Nanobody design against ClpS

The surface covered by the nanobody lay on the ATP-dependent Clp protease adapter protein ClpS, where a strand ran into a loop beside two helical segments.

Target sequence: MVMVVNTSSPSPGGAAVIEKQSERVRKRSPRYKVLLHNDPVNTMEYVVTTLQQVVPQLSEQDAMAVMLEAHNTGVGLVIVCDLEPAEFYCETLKAKGLTSTLEPES

Starting nanobody: QLQLVESGGGLVQAGGSLRLSCTASGSAFAMGWFRQGPGKEREFVASILIGYDITYYVDSVKGRFTISRDNAKNTLYLQMNSLKSEDTAVYYCAASIENPFGPYAHWGKGTRVTVSS

The predicted pose of the binder on its target:
Amino acid sequence: MVMVVNTSSPSPGGAAVIEKQSERVRKRSPRYKVLLHNDPVNTMEYVVTTLQQVVPQLSEQDAMAVMLEAHNTGVGLVIVCDLEPAEFYCETLKAKGLTSTLEPES
Amino acid sequence: QLQLVESGGGLVQAGGSLRLSCTASGSAFAMGWFRQGPGKEREFVASILIGYDITYYVDSVKGRFTISRDNAKNTLYLQMNSLKSEDTAVYYCAASIENPFGPYAHWGKGTRVTVSS
């Protein structure tokens, strides 16, 4: 089992804390938009079902809203999250035959 | 051929309200409102996914405009509140009927909205 040190490592009073493998105070990671592009090949049902399978926190209504946004503007916002999960979502959506990209929130 | 007929446009003072209607002769997958202001390109305003209560709005109208549908009358509505001079445009009803991701290929002739300041 790999021990993961959470980002809340304290530094109050100038005292150093124990070091396992990552020693530095972690800066807030940049957030990324996971985007779904309009998809002329896949059905609405496939797109909605796949979004929910890859990003389970999306409700059916959320997934439909993402799809309608993509229909109307060419791109819909799936989720905003840290880089590592954003890369996972984007690559998994692409592996399932959807058109997805990332961009920084800011 | 799907026919779309808009109505409800007119002259209104800034801060006022209008309701646009669009009567459709058949079914659609999605329906929406677009607008074209003087000297501008046509832009998206709002849409609804037919058969579901899922809507989408351009940011500039969120909280002021409401898209809705009366299935019994086969009529799409756009309730426009807190109107601004920049909302002045010809408003078009449009429909996508071929597949979920097909283009808006069916258009009405438009109804003019003028917001005086």
């Amino acid at each position: 089992m790999v021990m993961v040190v959470n980002t809340s490592s304290p530094s109050p009073g100038g005292a150093a804390v124990i070091e396992k493998q990552s020693e530095r105070v972690r800066k807030r990671s940049p957030r990324y938009k996971v985007l779904l592009h309009n998809d002329p090949v896949n059905t609405m049902e496939y797109v909605v079902t796949t979004l929910q399978q890859v990003v389970p926190q999306l409700s059916e209504q959320d997934a439909m809203a993402v799809m309608l946004e993509a229909h109307n503007t060419g791109v819909g916002l799936v989720i905003v999250c840290d880089l590592e999960p954003a890369e996972f979502y984007c690559e998994t959506l692409k592996a399932k035959g959807l058109t997805s990209t990332l961009e920084p929130e800011s | 051929q799907l026919q779309l007929v808009e109505s409800g446009g007119g002259l209104v003072q800034a801060g006022g309200s209008l309701r646009l209607s669009c009567t459709a002769s058949g079914s659609a997958f999605a329906m929406g409102w677009f607008r074209q202001g003087p000297g501008k390109e046509r832009e998206f305003v709002a849409s609804i996914l037919i058969g579901y209560d899922i809507t989408y709005y351009v940011d500039s109208v969120k909280g002021r405009f409401t898209i809705s549908r009366d299935n019994a009358k086969n009529t799409l509505y756009l309730q426009m509140n807190s109107l601004k001079s920049e909302d002045t445009a010809v408003y078009y009803c449009a429909a996508s009927i071929e597949n979920p991701f097909g283009p808006y290929a069916h258009w009405g002739k438009g109804t003019r909205v003028t917001v005086s300041s």

All structures and binding outcomes here came from computation rather than experiment. Residues were numbered sequentially along each chain, without an antibody numbering scheme, and every substitution was in the binder.

1. Gly102→Ala + Pro103→Gly changed CDR3, the third binding loop, whose contacts were unknown because the starting design could not be placed reliably on ClpS. The pair was a predicted gain for binding and became the current lead. Ala102 made no lasting contact, while Gly103 brushed target His71. Such sparse contacts explained little, though moving the flexible glycine may have let the loop turn differently.

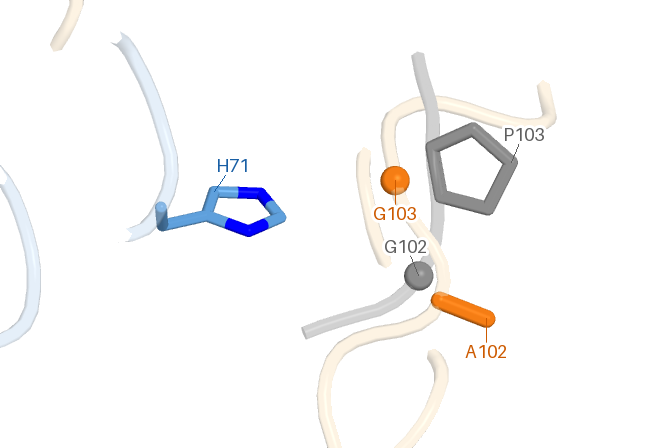
Gly102→Ala + Pro103→Gly near target His71, with old side chains gray, new ones orange and target residues blue. Only one of the repeated predictions is pictured each time, with dashes for its possible hydrogen bonds; the text counts only contacts that most of the models share.

2. Pro100→Ser replaced a CDR3 proline that rested against target Pro40, Val41 and Asn42. In this binder, it greatly boosted predicted binding and was carried forward. Ser100 made only light contacts, but binder Asn99 gained a backbone hydrogen bond with target Met44, binder Phe101 reached target Leu36, and binder Phe44 met target Thr73. Binder Leu49 and Tyr52 left target Met64, and binder Ile54 left target Gln61. Removing the rigid ring probably let the neighboring backbone settle along the target.

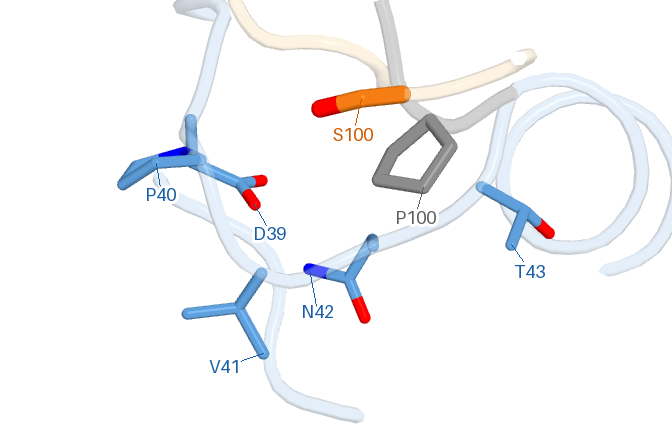
Pro100→Ser beside target residues Asp39 through Thr43.

3. Ala30→Gln + Phe101→Asn altered CDR1 and CDR3. Ala30 had grazed target His71. Phe101 had nestled among target Leu36, His37, Asn38, Val47, Met67, Ala70 and His71, with backbone hydrogen bonds to target Asp39 and Asn42. With both made, recognition was predicted to deteriorate sharply, and the current lead stayed. No reliable pose emerged. Losing the ring from that pocket was a plausible cause, although this trial did not separate the substitutions.

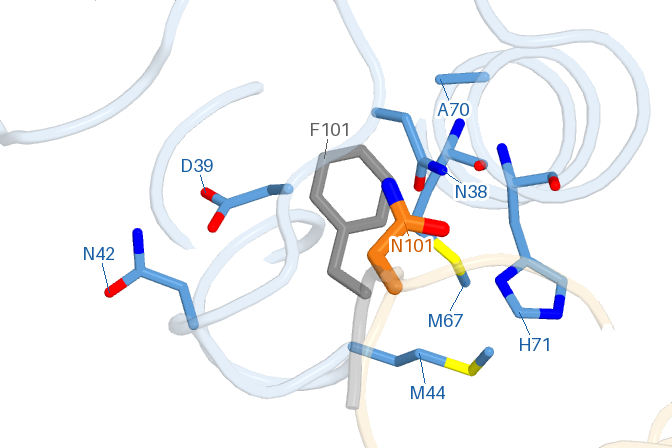
Phe101→Asn among target residues including Asn38, Met67 and His71.

4. Tyr104→Asn replaced a CDR3 ring that lay against target His71 and Asn72 and hydrogen-bonded to the latter. Set against the current lead, the variant was a much weaker predicted binder and was dropped. It could not be placed with confidence. Asparagine could form hydrogen bonds, but probably lacked the reach and broad face of tyrosine.

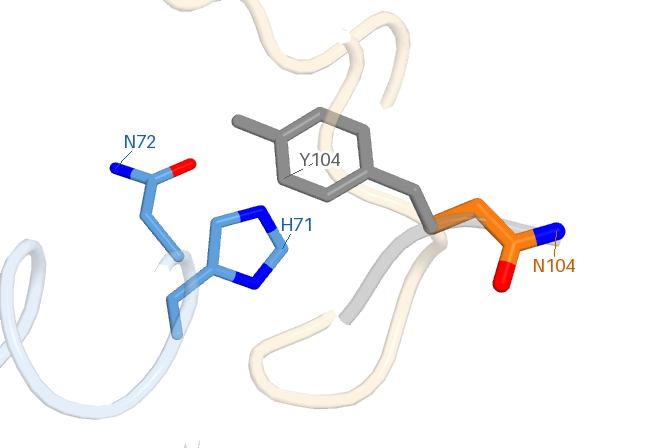
Tyr104→Asn beside target His71 and Asn72.

5. Phe101→Asn, now alone, replaced the ring held among target Leu36, Val47, Met67 and their neighbors. It was a large loss for computed binding and was discarded. Again the binding position was uncertain, so this substitution sufficed to unsettle the modelled complex. A small polar amide presumably suited the pocket's hydrophobic walls poorly.

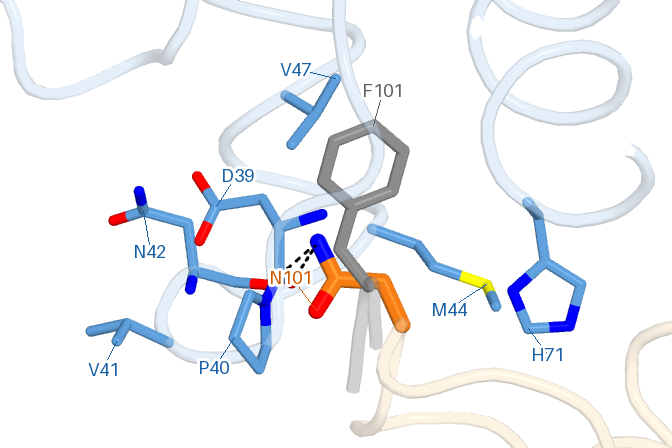
Phe101→Asn with target residues including Asp39, Asn42 and Val47.

6. Gly103→Pro + Tyr104→Phe changed a glycine whose backbone hydrogen-bonded to target His71 and the tyrosine bonded to target Asn72. The pair strongly reduced predicted binding and was not kept. Phe104 preserved the packing but lacked the hydrogen bond, and Pro103 leaned on target Asn38. Binder Phe101 and Ala102 lost backbone bonds to target Asp39 and Asn38, respectively, although Ala102 gained one to target His71. A stiffened turn, the missing hydroxyl or both could have been responsible.

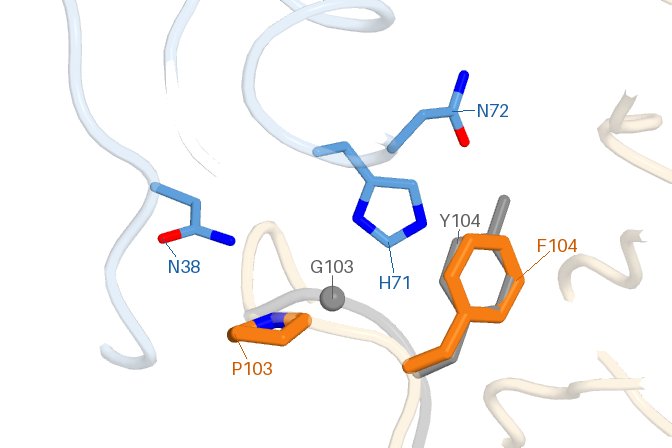
Gly103→Pro + Tyr104→Phe near target Asn38, His71 and Asn72.

7. Ser47→His + Phe101→Leu changed the pocket residue and a serine just before CDR2 that hydrogen-bonded to target Asn72. With these made, recognition was expected to deteriorate badly, and the current lead remained. The model found no dependable arrangement. Leucine may have filled the pocket less well than a flat ring, or histidine may have crowded target Asn72.

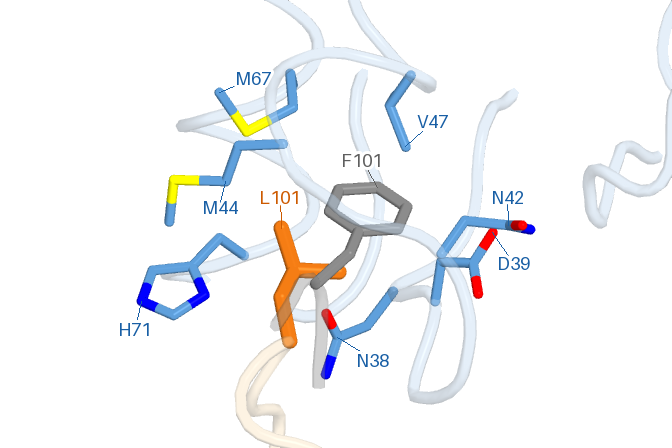
Phe101→Leu with target residues including Val47, Met67 and His71.

8. Tyr56→Trp + Tyr104→Thr replaced two tyrosines, one flanking CDR2 and touching target Glu69, the other lying against target His71 and Asn72. The variant was a far weaker modelled binder than the current lead and was set aside. Its pose was unresolved. This echoed the earlier removal of the ring at binder position 104, though the bulkier tryptophan could also have contributed.

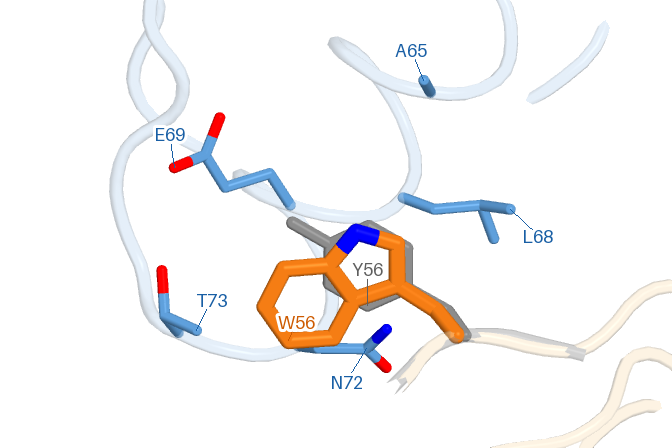
Tyr56→Trp, laid onto the earlier design's pose, near target Ala65, Leu68 and Glu69.

9. Leu49→Phe + Ile50→Val altered CDR2, where Leu49 touched target Met44 and Leu68 and Ile50 had no lasting contact. The pair was predicted to be about binding-neutral, so the current lead stood. Phe49 additionally reached target Met64 and Met67, binder Tyr52 met target Met64, and Val50 stayed clear. This hydrophobic patch seemed to accept a larger side chain, but the added contacts brought no evident benefit.

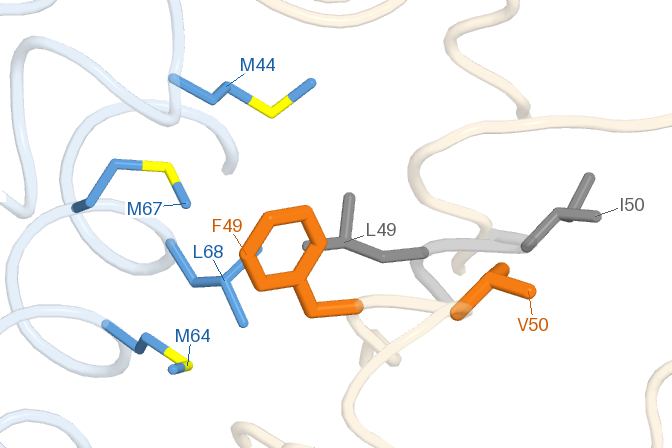
Leu49→Phe + Ile50→Val with target Met44, Met64, Met67 and Leu68.

10. Gly103→Val + Tyr104→His changed the CDR3 residues hydrogen-bonded to target His71 and Asn72. In this binder, the pair greatly reduced computed binding and was rejected. Both new residues made only glancing contacts, and binder Phe101 and Ala102 again lost their backbone bonds to target Asp39 and Asn38, despite new contacts elsewhere. Branched valine may have distorted the turn, while histidine covered less of the target helix.

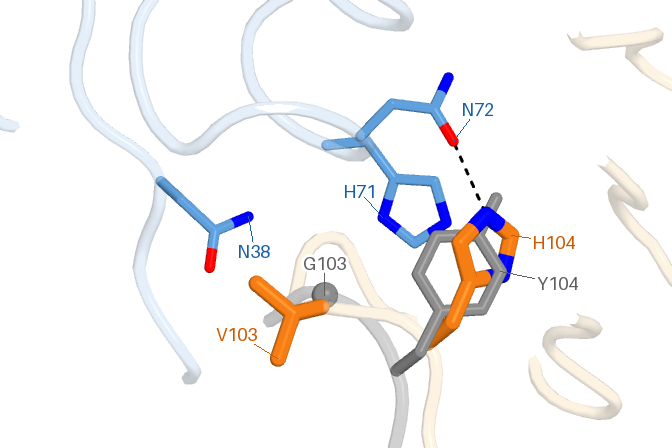
Gly103→Val + Tyr104→His near target Asn38, His71 and Asn72.

11. Ser96→Thr + Glu98→Asp changed the start of CDR3, where Ser96 brushed target His71 and Glu98 had no consistent partner. With both made, recognition was predicted to improve greatly, and the variant became the current lead. Thr96 packed against and hydrogen-bonded to target His71, binder Tyr56 gained contact with target Ala65, and Asp98 remained unengaged. Threonine's methyl group may have added packing and oriented its hydroxyl, but neither substitution was tested alone.

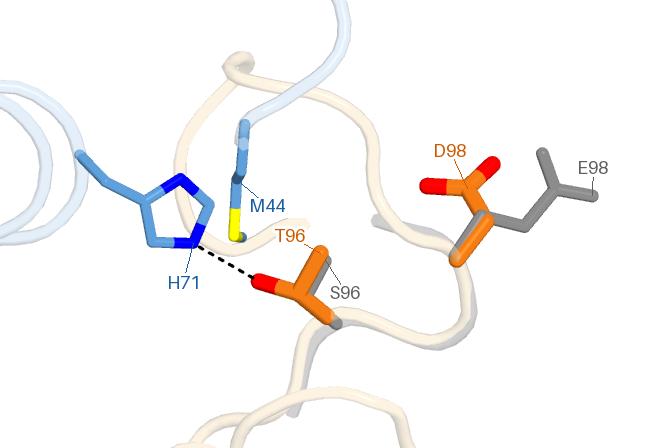
Ser96→Thr + Glu98→Asp with target Met44 and His71.

12. Asn99→Asp added a negative charge at a CDR3 residue that touched target Thr43 and shared a backbone hydrogen bond with target Met44. The variant was a roughly equivalent predicted binder and did not replace the current lead. Both contacts survived, probably because the side chains had similar shapes and the bond needed only main-chain atoms.

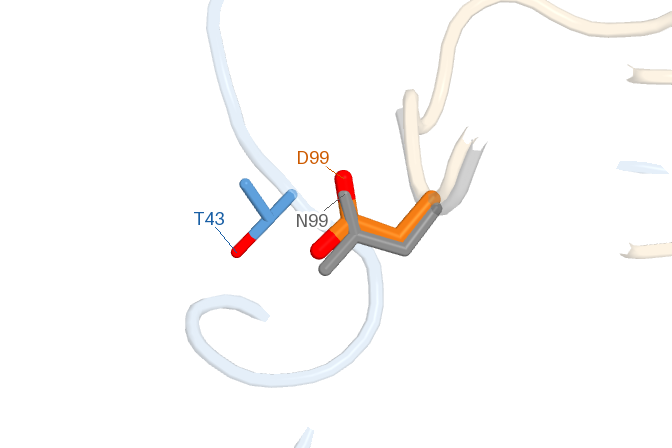
Asn99→Asp beside target Thr43, with the old binder laid onto the new pose.

13. Phe101→Tyr added a hydroxyl to the ring enclosed by target Leu36, Val47, Met67 and His71. It was a large predicted loss for binding and was dropped. Tyr101 stayed in the pocket and hydrogen-bonded to the backbone of target His37, but no longer packed against target His71. The new bond probably failed to repay the cost of burying a polar group in a tight space.

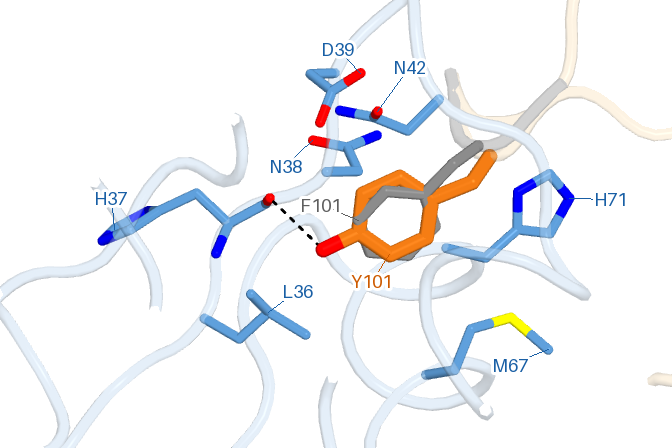
Phe101→Tyr among target residues including Leu36, His37 and His71.

14. Phe101→Tyr + Gly103→Ser changed the pocket ring and the glycine bonded to target His71. The pair sharply reduced modelled binding, leaving the current lead in place. Ser103 hydrogen-bonded to target Asn38, but Tyr101 lacked the backbone bond to target Asp39, and binder Thr96 lost its bond to target His71. The rearranged polar contacts apparently could not compensate for tyrosine in the pocket.

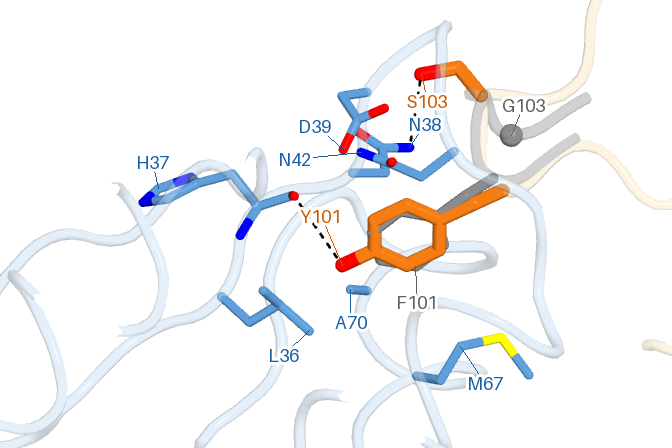
Phe101→Tyr + Gly103→Ser with target residues including His37, Asn38 and Asp39.

15. Tyr104→Trp enlarged the ring lying against target His71 and Asn72. With it in place, recognition was expected to deteriorate steeply, and it was not retained. Trp104 touched and hydrogen-bonded to both residues, but binder Thr96 lost its packing and bond with target His71. The larger ring may have displaced that neighbor.

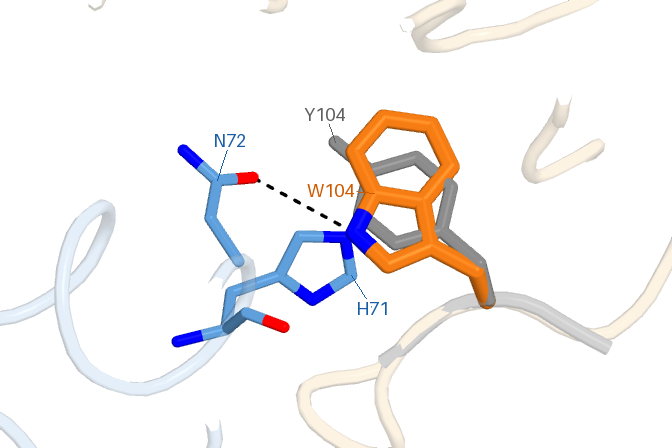
Tyr104→Trp beside target His71 and Asn72.

16. Ser47→Arg + Phe101→Ile replaced the serine bonded to target Asn72 and the pocket ring. Against the current lead, the variant was a much weaker predicted binder and was discarded. No trustworthy pose was found. As with leucine, hydrophobicity alone may have been insufficient in the pocket, though the long, charged arginine could equally have interfered.

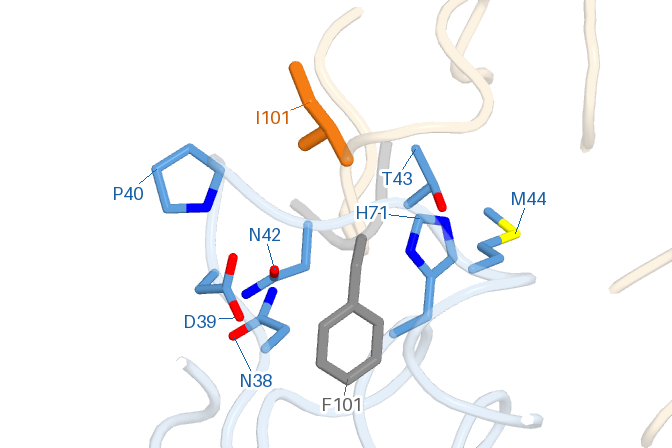
Phe101→Ile, laid onto the earlier design's pose, near target Asn38, Asp39, Asn42 and His71.

17. Tyr56→Ile + Ser100→Asn changed a ring resting on target Ala65, Leu68 and Glu69 and a serine grazing target Asn42, Met44 and His71. The pair did not appreciably alter predicted binding and was not adopted. Ile56 lost target Glu69, while Asn100 kept the light contacts. Binder Leu49 and Tyr52 reached target Met64, but binder Ala102 lost its backbone bonds to the target loop, so gains and losses may have balanced.

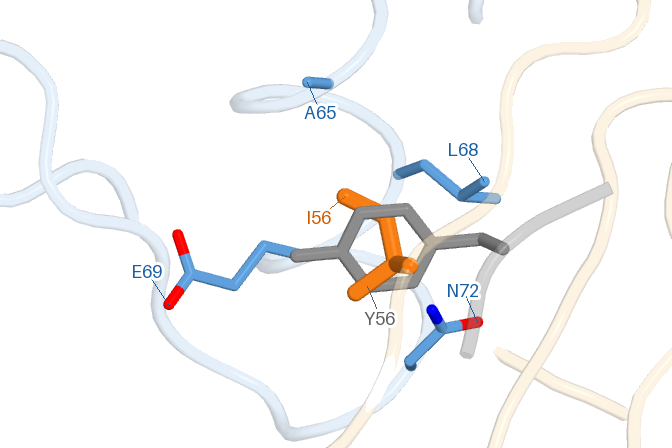
Tyr56→Ile near target Ala65, Leu68, Glu69 and Asn72.

The best design overall came from trial 11 and carried Ser96→Thr + Glu98→Asp + Pro100→Ser + Gly102→Ala + Pro103→Gly. It had a confidently modelled interface and was predicted to bind far better than the start.

Final nanobody: QLQLVESGGGLVQAGGSLRLSCTASGSAFAMGWFRQGPGKEREFVASILIGYDITYYVDSVKGRFTISRDNAKNTLYLQMNSLKSEDTAVYYCAATIDNSFAGYAHWGKGTRVTVSS

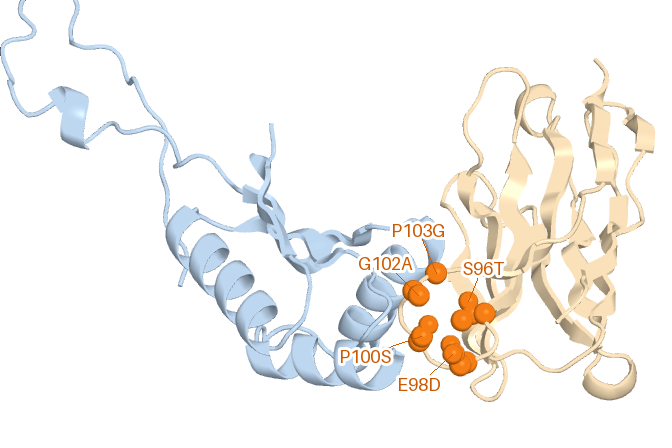
The final complex, with the target pale blue, the binder pale orange and side chains that differ from the start as orange spheres.

The predictions favored phenylalanine at binder position 101, filling the pocket lined by target Leu36, Val47, Met67 and Ala70. Around it, they favored a loop free of proline at 100 and 103, with Ala102 and Gly103, whose backbone could hydrogen-bond to target Asn38, Asp39, Asn42, Met44 and His71. Target His71 and Asn72 were best served by binder Tyr104 together with the small hydroxyl-bearing Thr96 and Ser47.

Binder positions 49 and 56 tolerated other hydrophobic side chains, and 99 and 100 other small polar ones, without predicted gain. The predictions argued against polar groups at 101 and against either shrinking or enlarging Tyr104. They also disfavored aliphatic residues at 101, bulky ones at 47 and replacements for Gly103, although those were seen only in paired substitutions.